Substitutions in an antibody Fv against ribosomal protein uL29

The target is large ribosomal subunit protein uL29 from an unclassified member of the Parcubacteria group: MKIRDIKQKTEKELKDAHAQLTIKLRSLRFDLKLAKLQSTHVIRQTKQDIARVLTVLQEKHGSSETKTE

The starting Fv has a heavy chain (HC) and a light chain (LC), each numbered sequentially: VH: EVQLVESGGGVVQPGGSLRLSCAASGFTFSLYNMHWVRQAPGKGLEWVSVILAGGSSIYYADSVKGRFSISRDDSKNSLYLQMNSLRTEDTALYYCAKEKMEEDLRSPFDHGGMDVWGQGTTVTVSS VL: QSVLTQPPSASGTPGQRVTISCSGSSSNFGDVSVNWYQQLPGTAPKLLIYSNNKRPSGVPDRFSGSKSGTSASLAISGLQSEDEADYYCAAKLSNIPYVFGGGTKLTVL

Backbone model:
């Protein structure tokens, strides 16, 4: 998923997506451990999506509020 | 194996309250987003509410906002719908549904659909 | 009246191919994944298609989905009498956490 599309989401949608992707990643790692996962590409993709969502969340916090702590 | 069983439906007068329950089994309940969907007699499906796993985010259809409250108890594998200020148009069969968690979704913002449904519990609001 | 528009009815004969359309009301439908549900008379809905064209385990391959532009389609090939049911498209839309289409009643003639 392109970061430009993620930037169009609201902060609430991004926080929800981060929580859901974190749960998804935990579930995928569990499936890998049980040999139920046929491809590890989805784990890498999920990690990348988490990183993209967190990057955009950081940008929204930095641009919308000026608290320096 | 994976099952959802709704209960708590009944007949109430307008302005009354009911609490629906949904008992889940056969999967790790705490990992999944859970939905309520209703269907008025002879009508189509209407989405009512969702409660997300992990984050406690909650969303409602506009038609029930302020009157209905969704909750979950992960220790009991249970989903609930508290329905207050009931109206005749709330008369429906109420389904509990589990959202699919699918590794090949196009986007983290996509919805994988509801892959497990209960049999529903009937709510009738009439005088 | 639904944000997702489906024809109210469709029909076909056994062995034929039938399609059911689902249209969004805005450009937001272009990036949206569409799910399809079958509801047999007197039963709970069953997920037939997710992510536009993917089948859950246990759904026969004669059910297929597609999406092009702002329209999605469910196709049923080799139509059987037990396919007589209501069919709903559904999606998560911008500012709508989930919505069903109005449904299509499929009659097998």
């Amino acid at each position: 998923m392109k970061i430009r599309d993620i930037k169009q989401k609201t902060e609430k949608e991004l926080k929800d997506a981060h929580a859901q992707l974190t749960i998804k990643l935990r579930s995928l790692r569990f499936d890998l451990k049980l040999a139920k996962l046929q491809s590890t590409h989805v784990i890498r993709q999920t990690k990348q999506d988490i990183a993209r969502v967190l990057t955009v969340l950081q940008e929204k916090h930095g641009s919308s509020e000026t608290k320096t702590e | 194996e994976v099952q959802l069983v709704e209960s708590g439906g009944g007949v109430v007068q307008p302005g009354g309250s009911l609490r629906l329950s949904c008992a889940a089994s056969g999967f790790t309940f705490s990992l999944y987003n859970m939905h309520w969907v209703r269907q008025a007699p002879g009508k189509g499906l209407e989405w009512v509410s969702v409660i997300l796993a992990g984050g406690s985010s909650i969303y409602y259809a506009d038609s029930v906002k302020g009157r209905f409250s969704i909750s979950r108890d992960d220790s009991k594998n249970s989903l609930y719908l508290q329905m207050n200020s009931l109206r005749t148009e709330d008369t429906a069969l109420y389904y509990c549904a589990k959202e699919k968690m699918e590794e090949d979704l196009r986007s983290p913002f996509d919805h994988g659909g509801m892959d497990v449904w209960g049999q529903g519990t009937t709510v009738t609001v009439s005088s | 009246q639904s944000v997702l528009t489906q024809p109210p009815s469709a029909s076909g004969t056994p062995g034929q191919r039938v399609t059911i359309s689902c249209s969004g009301s805005s450009s937001n439908f272009g990036d949206v994944s569409v799910n399809w549900y079958q509801q047999l008379p007197g039963t709970a809905p069953k997920l037939l298609i997710y992510s536009n064209n993917k089948r859950p385990s246990g759904v026969p391959d004669r059910f297929s989905g597609s999406k092009s532009g702002t329209s999605a389609s469910l196709a049923i090939s080799g139509l059987q009498s037990e396919d007589e049911a209501d069919y709903y498209c559904a999606a998560k839309l911008s500012n709508i956490p989930y919505v069903f289409g109005g449904g299509t009643k499929l009659t097998v003639l």

None of these binders has been made or assayed, and all structures and binding effects are predictions.

Round 1 makes the substitution HC G54W in CDR-H2. The predicted outcome is a decline in binding. The glycine only grazes target I23, whereas the tryptophan lies against target I23 and R26. These added contacts do not explain the loss, but the loop may need glycine's small size or backbone freedom. The starting sequence remains the working design.

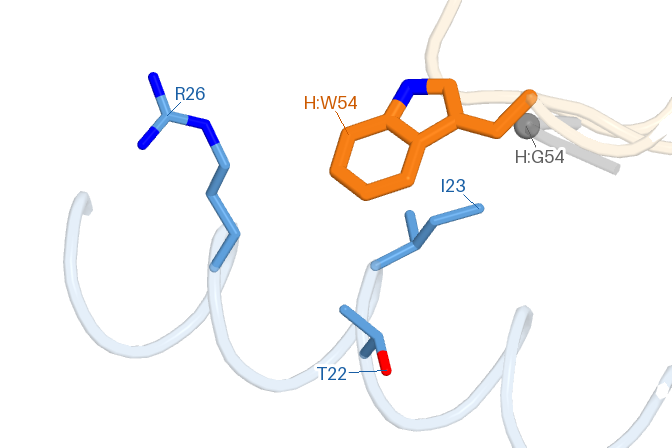
HC G54W is shown with the old residue in gray, the new one in orange, and target T22, I23 and R26 in blue. Here and below, any dashes link polar atoms that lie close in one sampled model; the text follows the consensus of the predictions, so the two can differ.

In round 2, where HC L52Y and HC Y59H are made together in CDR-H2, predicted affinity falls sharply. Beforehand, HC L52 rests against target D16, while HC Y59 lies along target K12 and hydrogen-bonds to the same aspartate. The variant cannot be placed reliably on the target, so its contacts offer no explanation. Both substitutions are dropped.

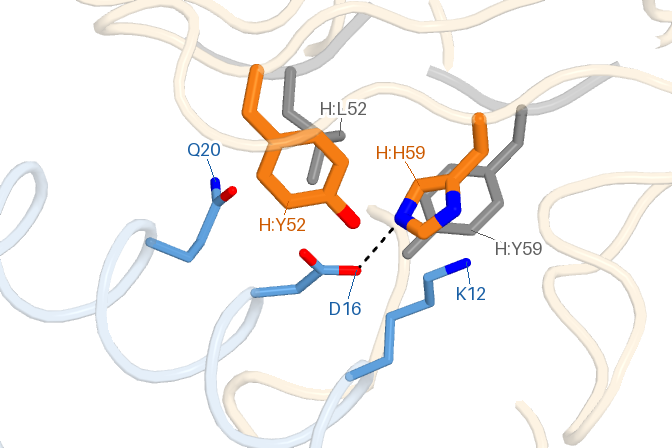
HC L52Y and HC Y59H are shown with target K12, D16 and Q20.

Introducing HC E102Q into CDR-H3 in round 3 leaves predicted affinity about the same. Both residues hydrogen-bond to target K24 through the backbone, which may be why the side-chain charge matters little. The glutamate stays.

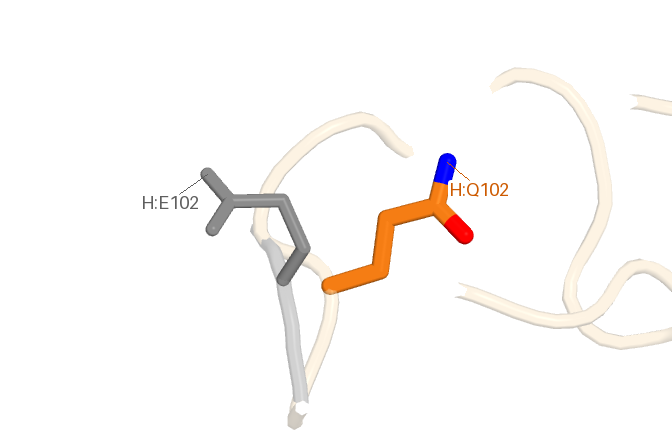
HC E102Q is shown with no target residue near enough to draw.

Round 4 tests HC L52Y alone, and the computed verdict is neutral for binding. The tyrosine keeps the contact with target D16 and also reaches target Q20, without evident benefit, and is not retained. The loss in round 2 therefore probably arises from HC Y59H or from the combination.

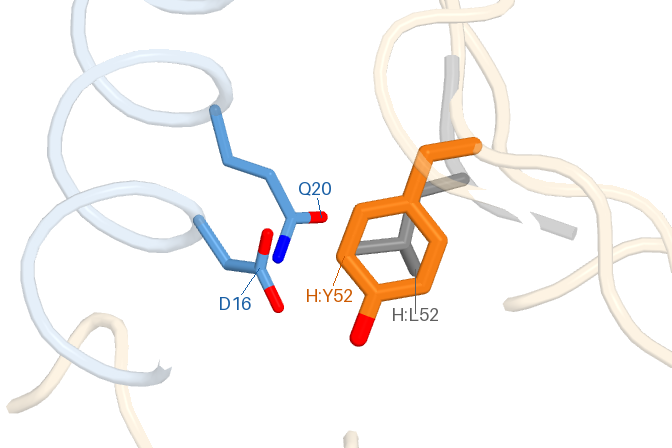
HC L52Y is shown with target D16 and Q20.

When the binder undergoes HC Y59L in round 5, the complex is expected to form less readily. The leucine makes no lasting contact, giving up both the packing against target K12 and the hydrogen bond to target D16. A short, branched side chain may be unable to cover the lysine's hydrocarbon stem as a ring does. It is discarded.

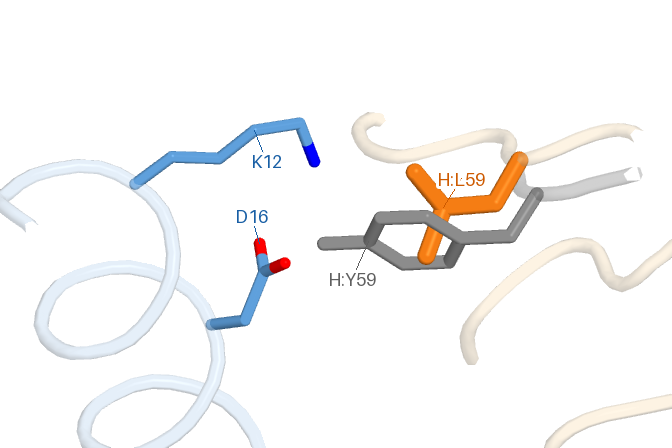
HC Y59L is shown with target K12 and D16.

Round 6 combines HC L31N in CDR-H1 with HC Y59F. The predicted outcome is an improvement in binding. The asparagine keeps the leucine's contact with target I23 and adds a hydrogen bond to target R26, a good donor for an amide oxygen. The phenylalanine stays against target K12 but lacks the hydroxyl to bond with target D16. Taken with round 5, this suggests that the six-membered ring matters more than the hydroxyl, although neither substitution is tested alone. Both enter the working design.

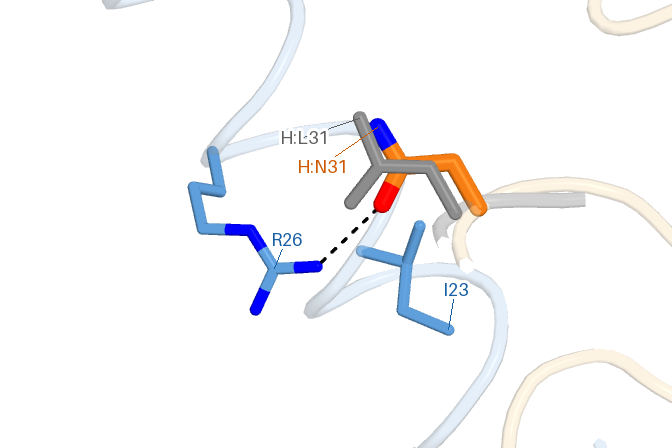
HC L31N is shown with target I23 and R26.

In round 7, where HC F109L in CDR-H3 accompanies LC D31N in CDR-L1, modelled affinity drops. The phenylalanine sits among target M1, I6, K9, L14 and A17, and the smaller leucine no longer reaches I6 or L14. LC D31N removes a negative charge near the similarly charged target D5 but forms no stable contact. Easing that repulsion should help, so poorer filling of the largely nonpolar patch is the likelier cause. Neither substitution is kept.

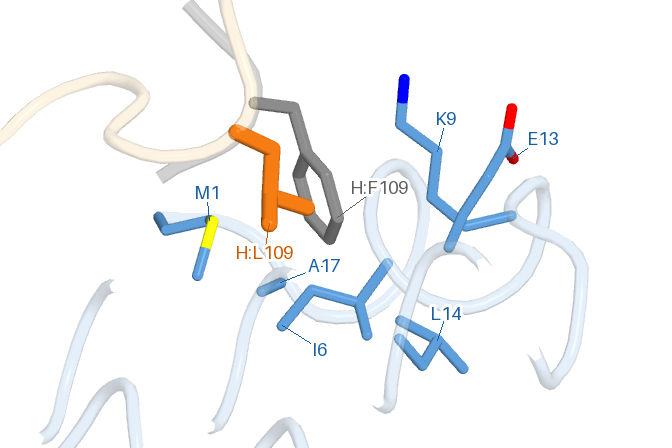
HC F109L is shown with target M1, I6, K9, E13, L14 and A17.

Introducing HC A53D in CDR-H2 together with HC F109Y in round 8 greatly lowers predicted affinity. The alanine lightly brushes target Q20 and I23, and the phenylalanine occupies the patch just described. No dependable bound structure emerges for the variant. Burying either a carboxylate or a hydroxyl could be costly, but the effects cannot be separated. The pair is rejected.

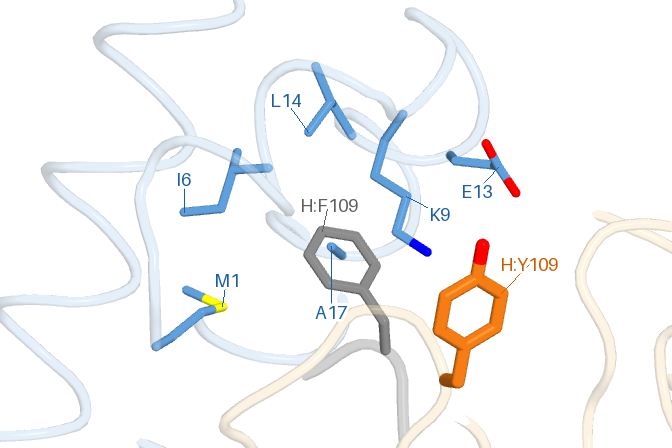
HC F109Y is overlaid on the earlier design's pose, with target M1, I6, K9, E13, L14 and A17.

Round 9 tests HC H111Q in CDR-H3, and the computed verdict is neutral for binding. This is consistent with neither residue engaging the target in a sustained way. The histidine stays.

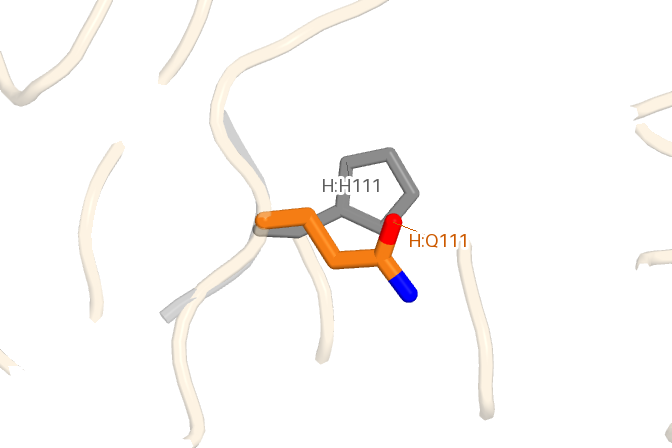
HC H111Q is shown with no target residue within drawing range.

When the binder undergoes HC P108I in round 10, the complex is expected to form more readily. This CDR-H3 proline touches target M1 and L21, whereas the isoleucine lies along helical target residues A17, Q20 and L21. Nearby, HC S107 loses its contact with target M1, and HC L105 gains contacts with target M1, I6 and D49. Removing proline's backbone constraint may let the loop settle with more nonpolar surface against the target. The substitution joins the working design.

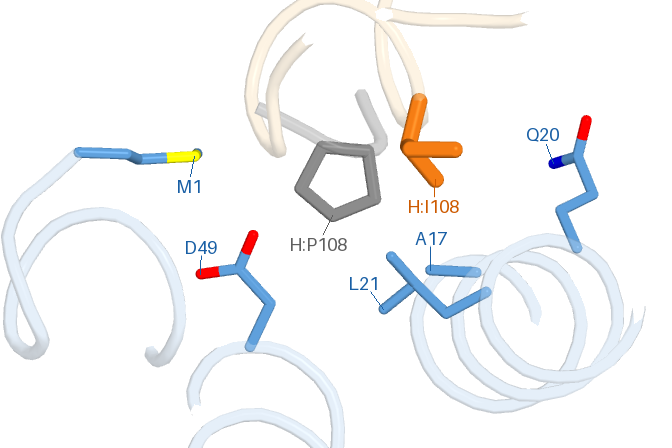
HC P108I is shown with target M1, A17, Q20, L21 and D49.

Round 11 makes HC G54W again, now in the updated working design. The predicted outcome is a large decline in binding. The glycine has no persistent contact here, while the tryptophan meets target T22, I23 and R26. As in round 1, extra contact fails to account for the result, and the glycine is retained.

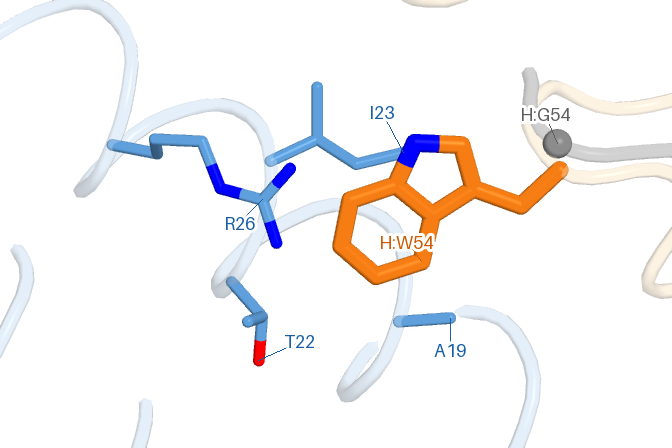
HC G54W is shown with target A19, T22, I23 and R26.

In round 12, where HC L105G is made in CDR-H3, modelled affinity falls. The leucine nestles among target M1, I6, D49 and V53, but the glycine merely skims target K24. HC I108 picks up target M1, while target E13 loses both its contact with HC F109 and its salt bridge with LC K92. The leucine thus appears to support neighbouring contacts as well as its own, and it stays.

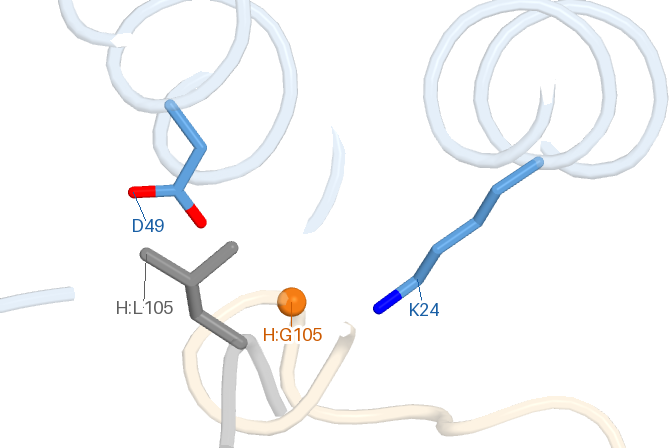
HC L105G is shown with target K24 and D49, with the earlier binder overlaid on the new pose.

Introducing HC E102Q and HC I108P in round 13 lowers predicted affinity. The backbone hydrogen bond from HC position 102 to target K24 survives. The proline returns to target M1 and L21, and HC L105 loses target M1, I6 and D49. Because HC E102Q is neutral in round 3 and these changes largely reverse round 10, the proline is the probable cause. Neither is adopted.

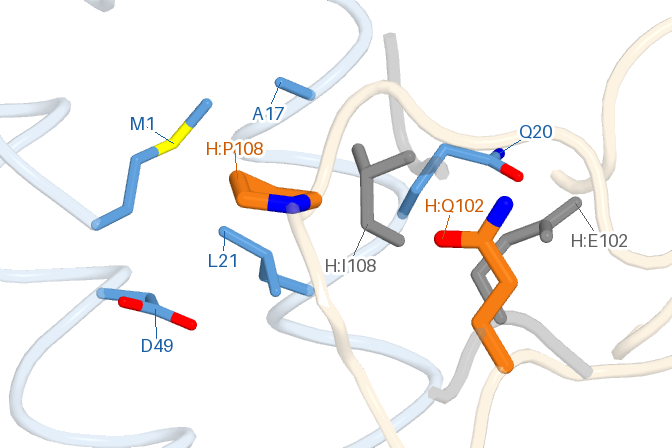
HC I108P and HC E102Q are shown with target M1, A17, Q20, L21 and D49.

Round 14 pairs HC G54W with HC I108P, and the computed verdict is strongly destabilizing for binding. The binder shifts on the target. Unlike the glycine, the tryptophan engages target R26, S27 and F30, with a hydrogen bond to the serine, while the proline trades target A17 and Q20 for M1. HC T28 gains target F30 and K36, and HC N31 moves from target I23 to S27, but HC L52 and HC S57 both lose target D16. Each substitution is disfavored in other rounds, so both plausibly contribute. The working design is unchanged.

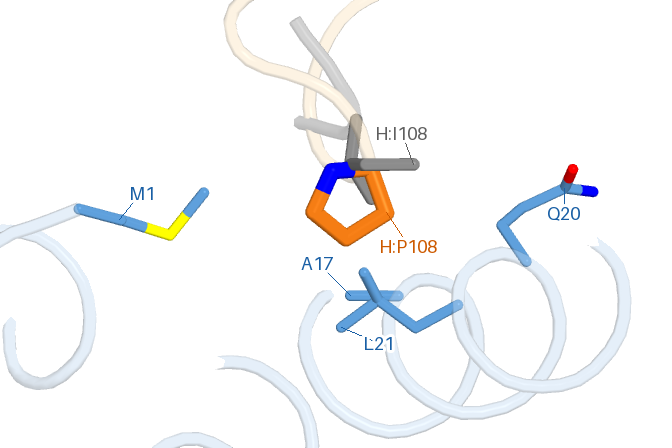
HC I108P is shown with target M1, A17, Q20 and L21.

When the binder undergoes HC D104S in round 15, the complex is expected to form about as readily as before. Either residue at this CDR-H3 position makes only glancing contact with target K24, so the charge appears dispensable. The substitution is not carried forward.

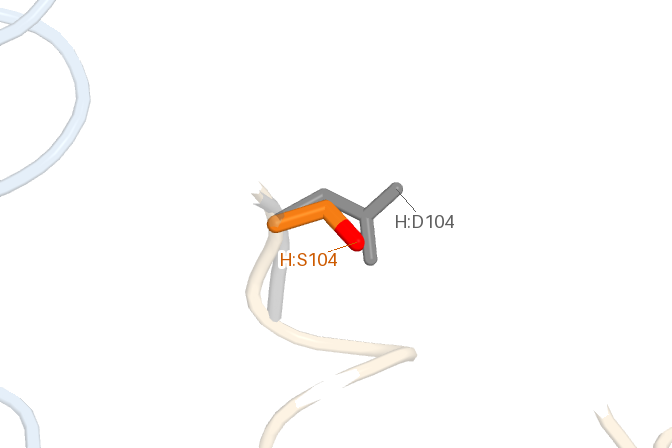
HC D104S is shown with no target residue close enough to appear.

The best design overall is that of round 10, carrying HC L31N, HC Y59F and HC P108I. It is predicted to bind far better than the starting Fv, with moderate confidence in the modelled interface. Its sequence is: VH: EVQLVESGGGVVQPGGSLRLSCAASGFTFSNYNMHWVRQAPGKGLEWVSVILAGGSSIFYADSVKGRFSISRDDSKNSLYLQMNSLRTEDTALYYCAKEKMEEDLRSIFDHGGMDVWGQGTTVTVSS VL: QSVLTQPPSASGTPGQRVTISCSGSSSNFGDVSVNWYQQLPGTAPKLLIYSNNKRPSGVPDRFSGSKSGTSASLAISGLQSEDEADYYCAAKLSNIPYVFGGGTKLTVL

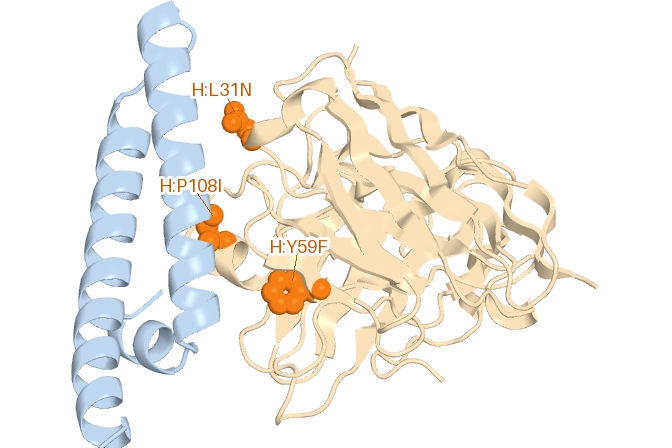
The whole final complex is shown with the target in pale blue, the binder in pale orange, and the side chains from HC L31N, HC Y59F and HC P108I as orange spheres.

For this target, the predictions favor a CDR-H3 with substantial nonpolar side chains: HC L105 against target M1, I6 and V53, HC I108 against target A17 and L21, and aromatic HC F109 against target M1, L14 and A17. Polar contacts surround them in the model, with salt bridges from HC R106 to target D5 and LC K92 to target E13, and hydrogen bonds from HC N33 to target Q20 and HC S57 to target K12 and D16, although none of these residues is varied. HC N31 and HC F59 are favored as a pair, even though their respective contacts with target R26 and K12 do not persist in the final model. HC positions 52, 102, 104 and 111 tolerate the single substitutions tried. The predictions argue against tryptophan at HC 54, leucine at HC 59, glycine at HC 105 and proline at HC 108 and, less certainly, against histidine at HC 59, aspartate at HC 53 and replacing HC F109.